# Antibody Fv Variants Against an Rrf2 Family Repressor

The target is a nitric oxide-sensitive transcriptional repressor of the Rrf2 family, from Gammaproteobacteria.

Target sequence: MQLTRYTDYGLRTLIYLALLPQGRRASIDEISTTYDISRNNVNKIVHQLGKAGIIETKRGKGGGFYLKKKPEELNIGDLVVLLENTLQVVECKTPQCRILPACKLKGILGQATQAFLDSLKAYTLANLLEDEANNLIQILNIQSD

Starting Fv, with heavy (HC) and light (LC) chains each numbered sequentially: VH: QVQLQESGPGLVKPSETLSLTCTVSGFSISNAYMHWVRQAPGKGLEWLGVIFGGRRISYNTPFTSRLTISVDTSKNQFSLKLSSVTAADTAVYYCARSKDNALVHWGQGTLVTVSS VL: EIVLTQSPDFQSVTPKEKVTITCRASQSVHKRLHWYQQKPDQSPKLLIKHISELQSGIPSRFSGSGSGTDFTLTINSLEAEDAATYYCQQTDSSPWTFGQGTKLEIK

Here is the predicted structure of the unmutated complex.
Amino acid sequence: MQLTRYTDYGLRTLIYLALLPQGRRASIDEISTTYDISRNNVNKIVHQLGKAGIIETKRGKGGGFYLKKKPEELNIGDLVVLLENTLQVVECKTPQCRILPACKLKGILGQATQAFLDSLKAYTLANLLEDEANNLIQILNIQSD
Amino acid sequence: QVQLQESGPGLVKPSETLSLTCTVSGFSISNAYMHWVRQAPGKGLEWLGVIFGGRRISYNTPFTSRLTISVDTSKNQFSLKLSSVTAADTAVYYCARSKDNALVHWGQGTLVTVSS
Amino acid sequence: EIVLTQSPDFQSVTPKEKVTITCRASQSVHKRLHWYQQKPDQSPKLLIKHISELQSGIPSRFSGSGSGTDFTLTINSLEAEDAATYYCQQTDSSPWTFGQGTKLEIK
């Protein structure tokens, strides 16, 4: 099982923002260049995280975005649910699956998906930075200004 | 060998500022979530707040107006200042480090008494 | 704020017996529930993190279980050295909170 690239990009963006010095904002170009992600994808991520109240966006000169919620409040399971459009392992609704009402396979895979999410809900964005923050800042070339 | 040690005055007068320092060895506080926890005599544990390498600070809500947590990464120390203290602030104060949100390392604790 | 209620507040126990301490949360804390032991005049010591993960150096007679809002610390075959106060803690949401404590004494 593999998460979408969009979810991966969203999580990487959040890691970057969590490593920023207090008061420092990131730009779309900054994220796009750091991770080699298209500006369109970064813009979608920023928009979605802003609507969810996870980041704050400031427009204009000196603008950008930063974490509004604390990293210790952002559990990884909830972030995956937010960033994934669907976590159904089997696509049953459209176009080609007509056994949905009687499909034990969907039920079994749903339980497995929930177990995967429950495992992730033990951890937060903050836990990803423990003992690694200085190394990550160096690898990502995070600037203080 | 991880070690955390609280230090500071054991007696503070009412209305003054309680000031404590935690000296850390065995790891760098710039990479760690560092916490203050206190325990009034005969009472339970109360979480005061957390600081991550001087970048992010969170305080327990009742303390947001009185509590300052700060770091000195060059000395591998972090500090607590609690202003306008009363007898209700008499407690043993612990510094601690978390991993995976659990407080895995604790200092020995230092008793601070607020008395005239 | 999430309230953790431990039961019992106090228990006097015969050595070698099984001890059960419960912790109930006012809302789901998922897996972010931890247990600490505090002996008189000592700092707290982490026993178990994430409900059931026993920490290095902690005797295997200690175990944790539960889910969601209801959690249990179990001591199989109590030893005299286990006389202490035990705290559960949630770290699911800020502020982090502890249960009120359960004091165990040896008969």

Every structure and every effect on binding described here is predicted by computation rather than measured.

## 1. Mutant LC R32->E

The prediction places LC R32->E far below the starting design. In CDR-L1, the arginine rests against target N75, A122 and T124 and hydrogen-bonds to the backbone of target K121. The mutant cannot be positioned reliably, but a plausible cause is that glutamate cannot donate that bond.

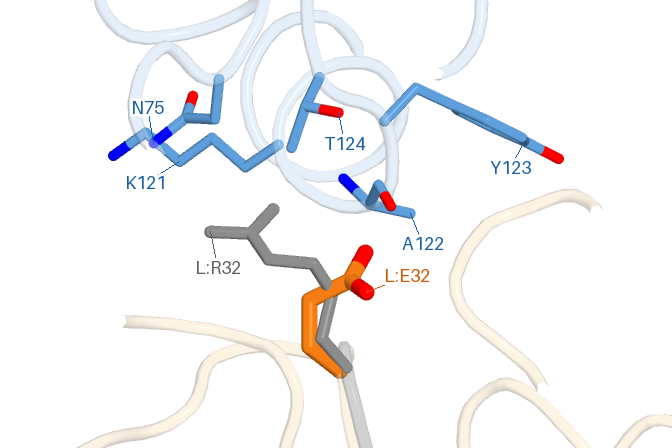
LC R32->E laid onto the earlier pose near target N75 and K121 to T124, with the old side chain gray, the new one orange and target residues blue. Only one of the repeated predictions is pictured each time, with dashes for its possible hydrogen bonds; some don't hold up in repeat predictions, and the text doesn't count them.

## 2. Mutant HC F52->L

With HC F52->L, the modelled interaction is weaker than in the starting design. The CDR-H2 phenylalanine lies against target L129 and A133. Leucine may be too small to cover this nonpolar patch, although its placement is too uncertain to confirm this.

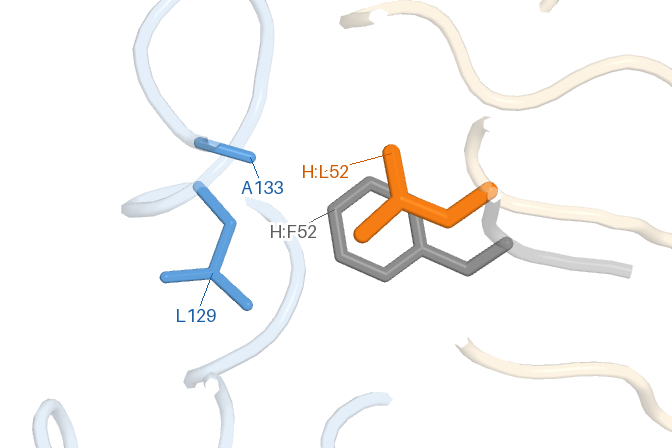
HC F52->L beside target L129 and A133.

## 3. Mutant HC S98->R

Predicted binding after HC S98->R is reduced, so the starting design remains the best so far. This CDR-H3 serine only grazes target E130. Arginine might be expected to suit an acidic neighbour, but no dependable arrangement emerges, perhaps because its bulk disturbs the loop.

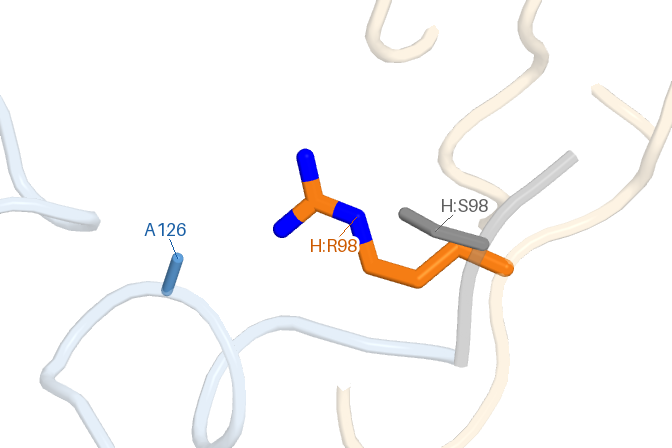
HC S98->R shown with target A126.

## 4. Mutant HC R55->V / LC K31->Y

The computed grip of the HC R55->V / LC K31->Y mutant neither tightens nor loosens. In CDR-H2, valine gives up the arginine's hydrogen bond to the target L19 backbone and merely brushes target Q22. In CDR-L1, tyrosine keeps the lysine's contact with target A122 and adds target D118.

Elsewhere, HC Y33 and R56 engage target E72, while contacts with target L17 and A133 lapse. Gains and losses may cancel, and neither substitution is kept.

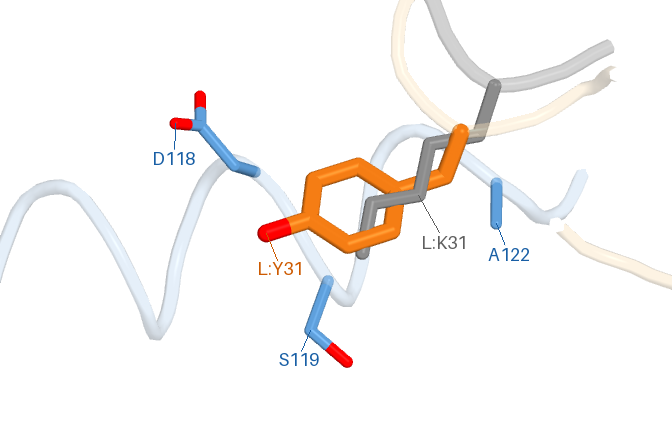
LC K31->Y beside target D118, S119 and A122.

## 5. Mutant HC Y33->L / HC R56->Y

The HC Y33->L / HC R56->Y mutant is predicted to bind far more tightly than the starting design. In CDR-H1, tyrosine lay against target A126 and E130, whereas leucine only skims these and target E72. In CDR-H2, arginine bonded to the backbone of target L17 and A18 and met target L67 and P71. The tyrosine replacing it rests on target P71 and E72 and hydrogen-bonds to the latter.

The HC I57 backbone also gains a bond to target K70, suggesting a better seated loop. This comparison cannot divide the credit, and both substitutions are carried forward.

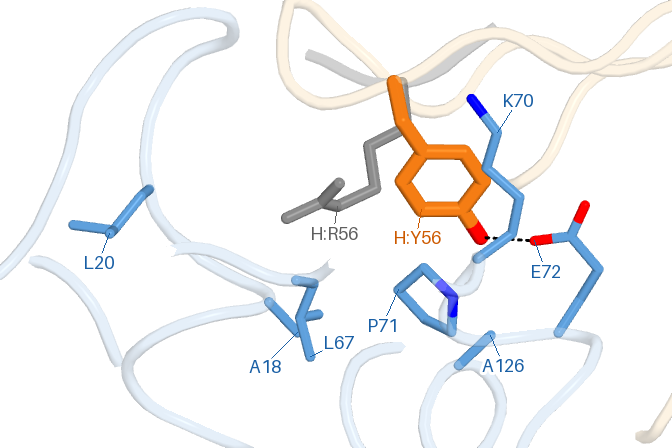
HC R56->Y among target A18, L67, K70, P71 and E72.

## 6. Mutant LC R32->N

Modelling places LC R32->N above the best design so far, and it is retained. Asparagine preserves the hydrogen bond to the target K121 backbone, although this position and LC K31 both lose their packing against target A122. A compact, neutral donor therefore seems sufficient.

Across the interface, HC F52 reaches target A126, and HC R55 and Y56 bond to the backbone of target L20 and A18, respectively, while HC Y56 eases off target E72. The shorter side chain may let the whole Fv settle differently.

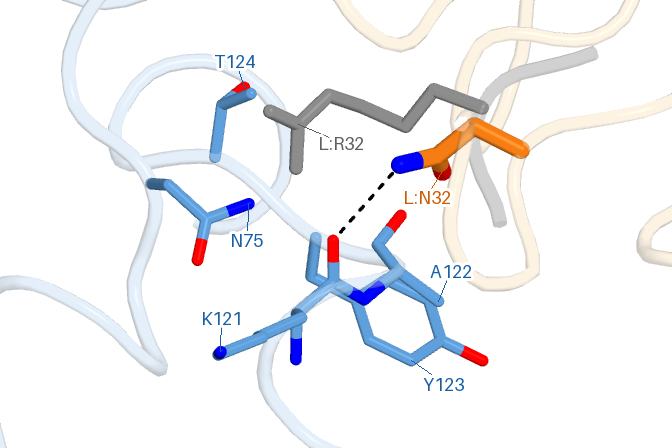
LC R32->N near target N75 and K121 to T124.

## 7. Mutant HC S28->N

HC S28->N leaves the predicted interaction essentially undisturbed and is not kept. Serine and asparagine both make only glancing contact with target N134 from CDR-H1. HC N31 gains a hydrogen bond to that residue, without evident benefit.

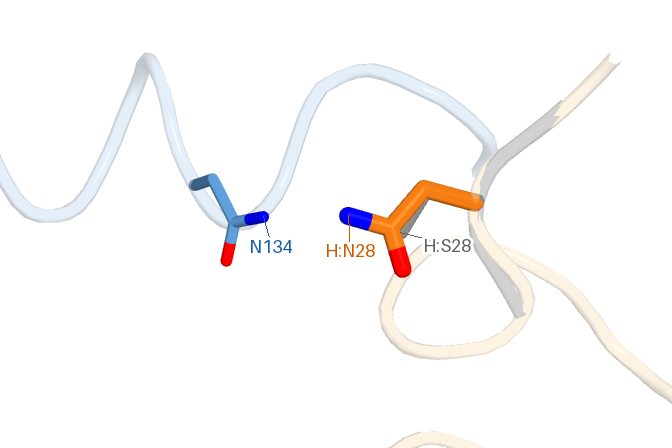
HC S28->N beside target N134.

## 8. Mutant HC Y56->L

Binding after HC Y56->L is expected to be reduced. In the best design so far, the tyrosine bonds to the target A18 backbone and lies against target A18, K70 and P71. Leucine keeps only the proline contact, and HC F52, R55 and S58 each lose an interaction. It probably lacks the reach and polar tip needed to span this site, so tyrosine stays.

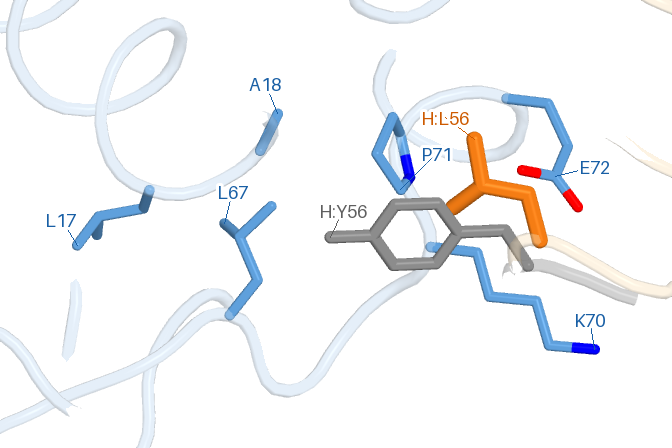
HC Y56->L among target A18, K70, P71 and E72.

## 9. Mutant HC K99->R

The modelled grip of the HC K99->R mutant is about as firm as that of the best design so far. Either side chain forms a salt bridge from CDR-H3 to target D131, suggesting that charge matters more here than exact shape. Lysine is retained.

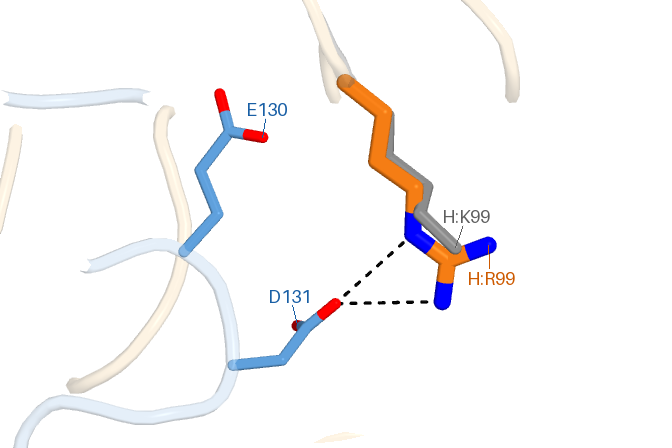
HC K99->R beside target E130 and D131.

## 10. Mutant HC L33->Y

The HC L33->Y reversion is predicted to bind far less tightly than the best design so far. Tyrosine contacts target A126 and E130, as leucine does at this stage, and even adds a bond to the target A126 backbone. However, HC F52 shifts from target A126 to A133, and HC R55 and Y56 lose their bonds to the target backbone. The larger ring plausibly displaces CDR-H2. This isolates the value of leucine in the current background, and it stays.

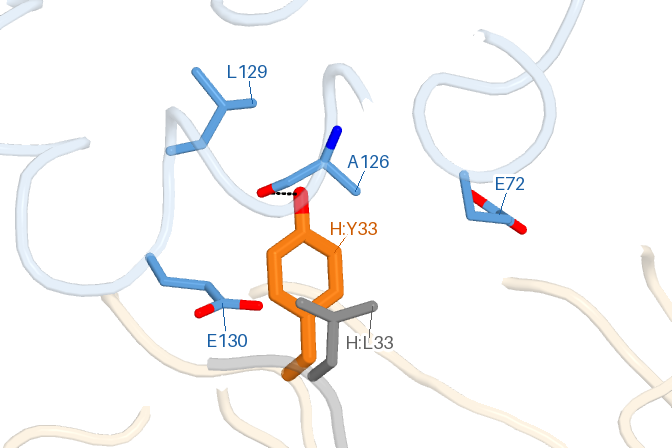
HC L33->Y among target E72, A126, L129 and E130.

## 11. Mutant HC Y56->R

The calculation ranks the HC Y56->R reversion below the best design so far. Arginine leaves the tyrosine's site at target A18, K70 and P71, bonding instead to the backbone of target L17 and L67 and lying along target P21, Q22 and L67. HC R55 and S58 lose their hydrogen bonds, as they did with HC L56. Tyrosine is kept, and its rigid ring may help align these neighbours.

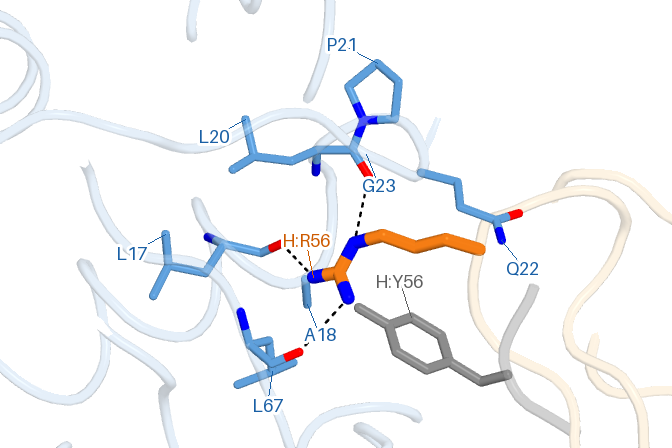
HC Y56->R near target L17, P21, Q22 and L67, with the old binder laid onto the new pose.

## 12. Mutant HC N31->R / HC K99->M

With HC N31->R / HC K99->M, the computed interaction is severely undermined, and neither substitution is kept. The CDR-H1 asparagine paired backbone to backbone with target D131 and also held target N134. Arginine instead forms a salt bridge with target D131 and bonds to the target L129 backbone. Methionine loses the lysine's salt bridge and rests on target E132.

HC R97 also switches from target D131 to E132, and HC S30 and S58 lose hydrogen bonds. The new contacts apparently cannot replace the original polar network, though neither substitution can be blamed alone.

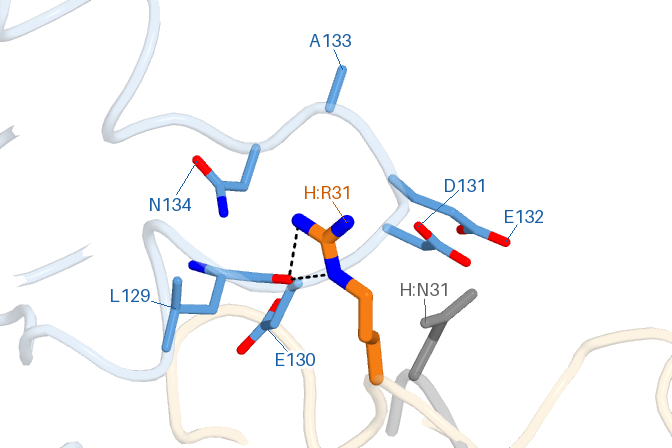
HC N31->R alongside target L129 to N134.

## 13. Mutant HC G53->L

Predicted binding after HC G53->L is improved, and the substitution is carried forward. Glycine has no persistent target contact, whereas leucine reaches from CDR-H2 to touch target A18, L19 and A133 lightly. HC N31 gains a bond to target N134, and HC F52 meets target E130. Leucine may occupy a nonpolar gap and steady its neighbours.

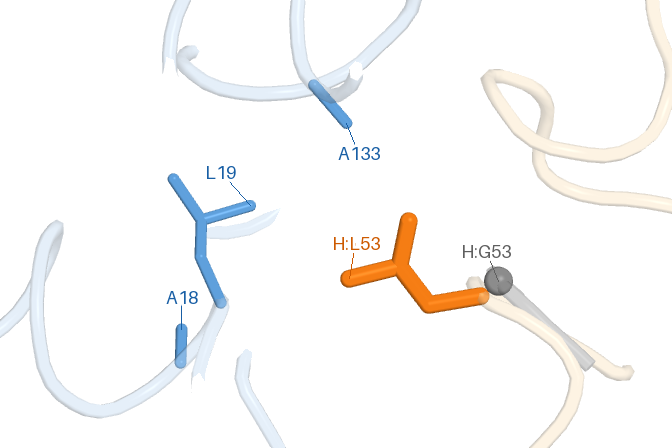
HC G53->L facing target A18, L19 and A133.

## 14. Mutant HC L53->V

The predicted grip of the HC L53->V mutant loosens greatly, so leucine stays. Valine loses the light contacts with target A18, L19 and A133. HC Y56 and S58 gain interactions, but HC L33, F52 and R55 lose theirs with target A126, E130 and L20, respectively. Valine is shorter and branches next to the backbone, so it may strain the loop without filling the gap. The leucine's faint contacts alone do not explain so large a drop.

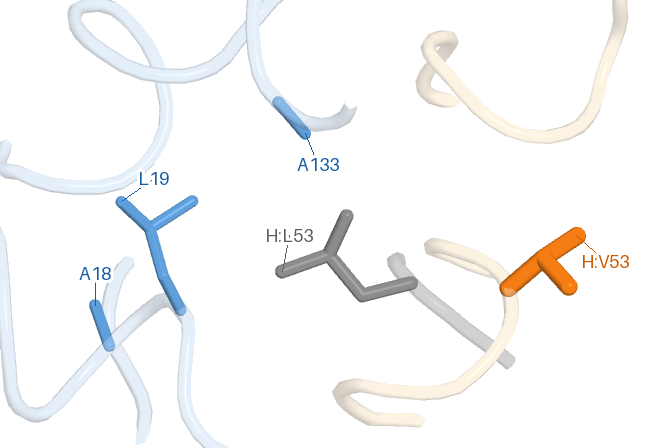
HC L53->V facing target A18, L19 and A133.

## What the predictions favor

The best design overall is mutant 13, which carries HC Y33->L / HC G53->L / HC R56->Y / LC R32->N. Its predicted binding is far better than that of the starting design, and its interface is modelled with confidence.

Final sequence: VH: QVQLQESGPGLVKPSETLSLTCTVSGFSISNALMHWVRQAPGKGLEWLGVIFLGRYISYNTPFTSRLTISVDTSKNQFSLKLSSVTAADTAVYYCARSKDNALVHWGQGTLVTVSS VL: EIVLTQSPDFQSVTPKEKVTITCRASQSVHKNLHWYQQKPDQSPKLLIKHISELQSGIPSRFSGSGSGTDFTLTINSLEAEDAATYYCQQTDSSPWTFGQGTKLEIK

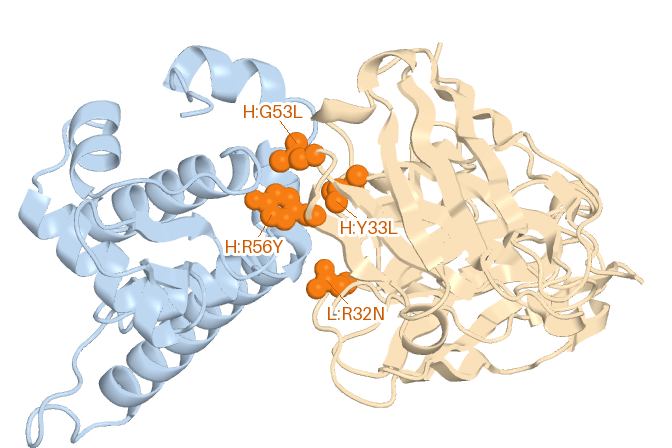
The final complex, with the target pale blue, the binder pale orange and side chains that differ from the start as orange spheres.

In the heavy chain, the predictions favor closely fitted side chains: leucine at HC 33 against target A126, phenylalanine at HC 52 against target L129, and leucine at HC 53 near target A18, L19 and A133. At HC 56 they favor tyrosine, which spans from the target A18 backbone to target K70 and P71.

Polar contacts complete the modelled interface. HC S30 and N31 hold target N134, while HC R97 and either lysine or arginine at HC 99 pair with target D131. At LC 32, a hydrogen-bond donor suits the target K121 backbone, with asparagine preferred to arginine.

The predictions disfavor glutamate at LC 32, tyrosine at HC 33, leucine at HC 52, valine at HC 53, leucine or arginine at HC 56, arginine at HC 98, and the combined HC N31->R / HC K99->M. They also suggest that a new hydrogen bond or salt bridge is worth little when it costs neighbouring residues their contacts.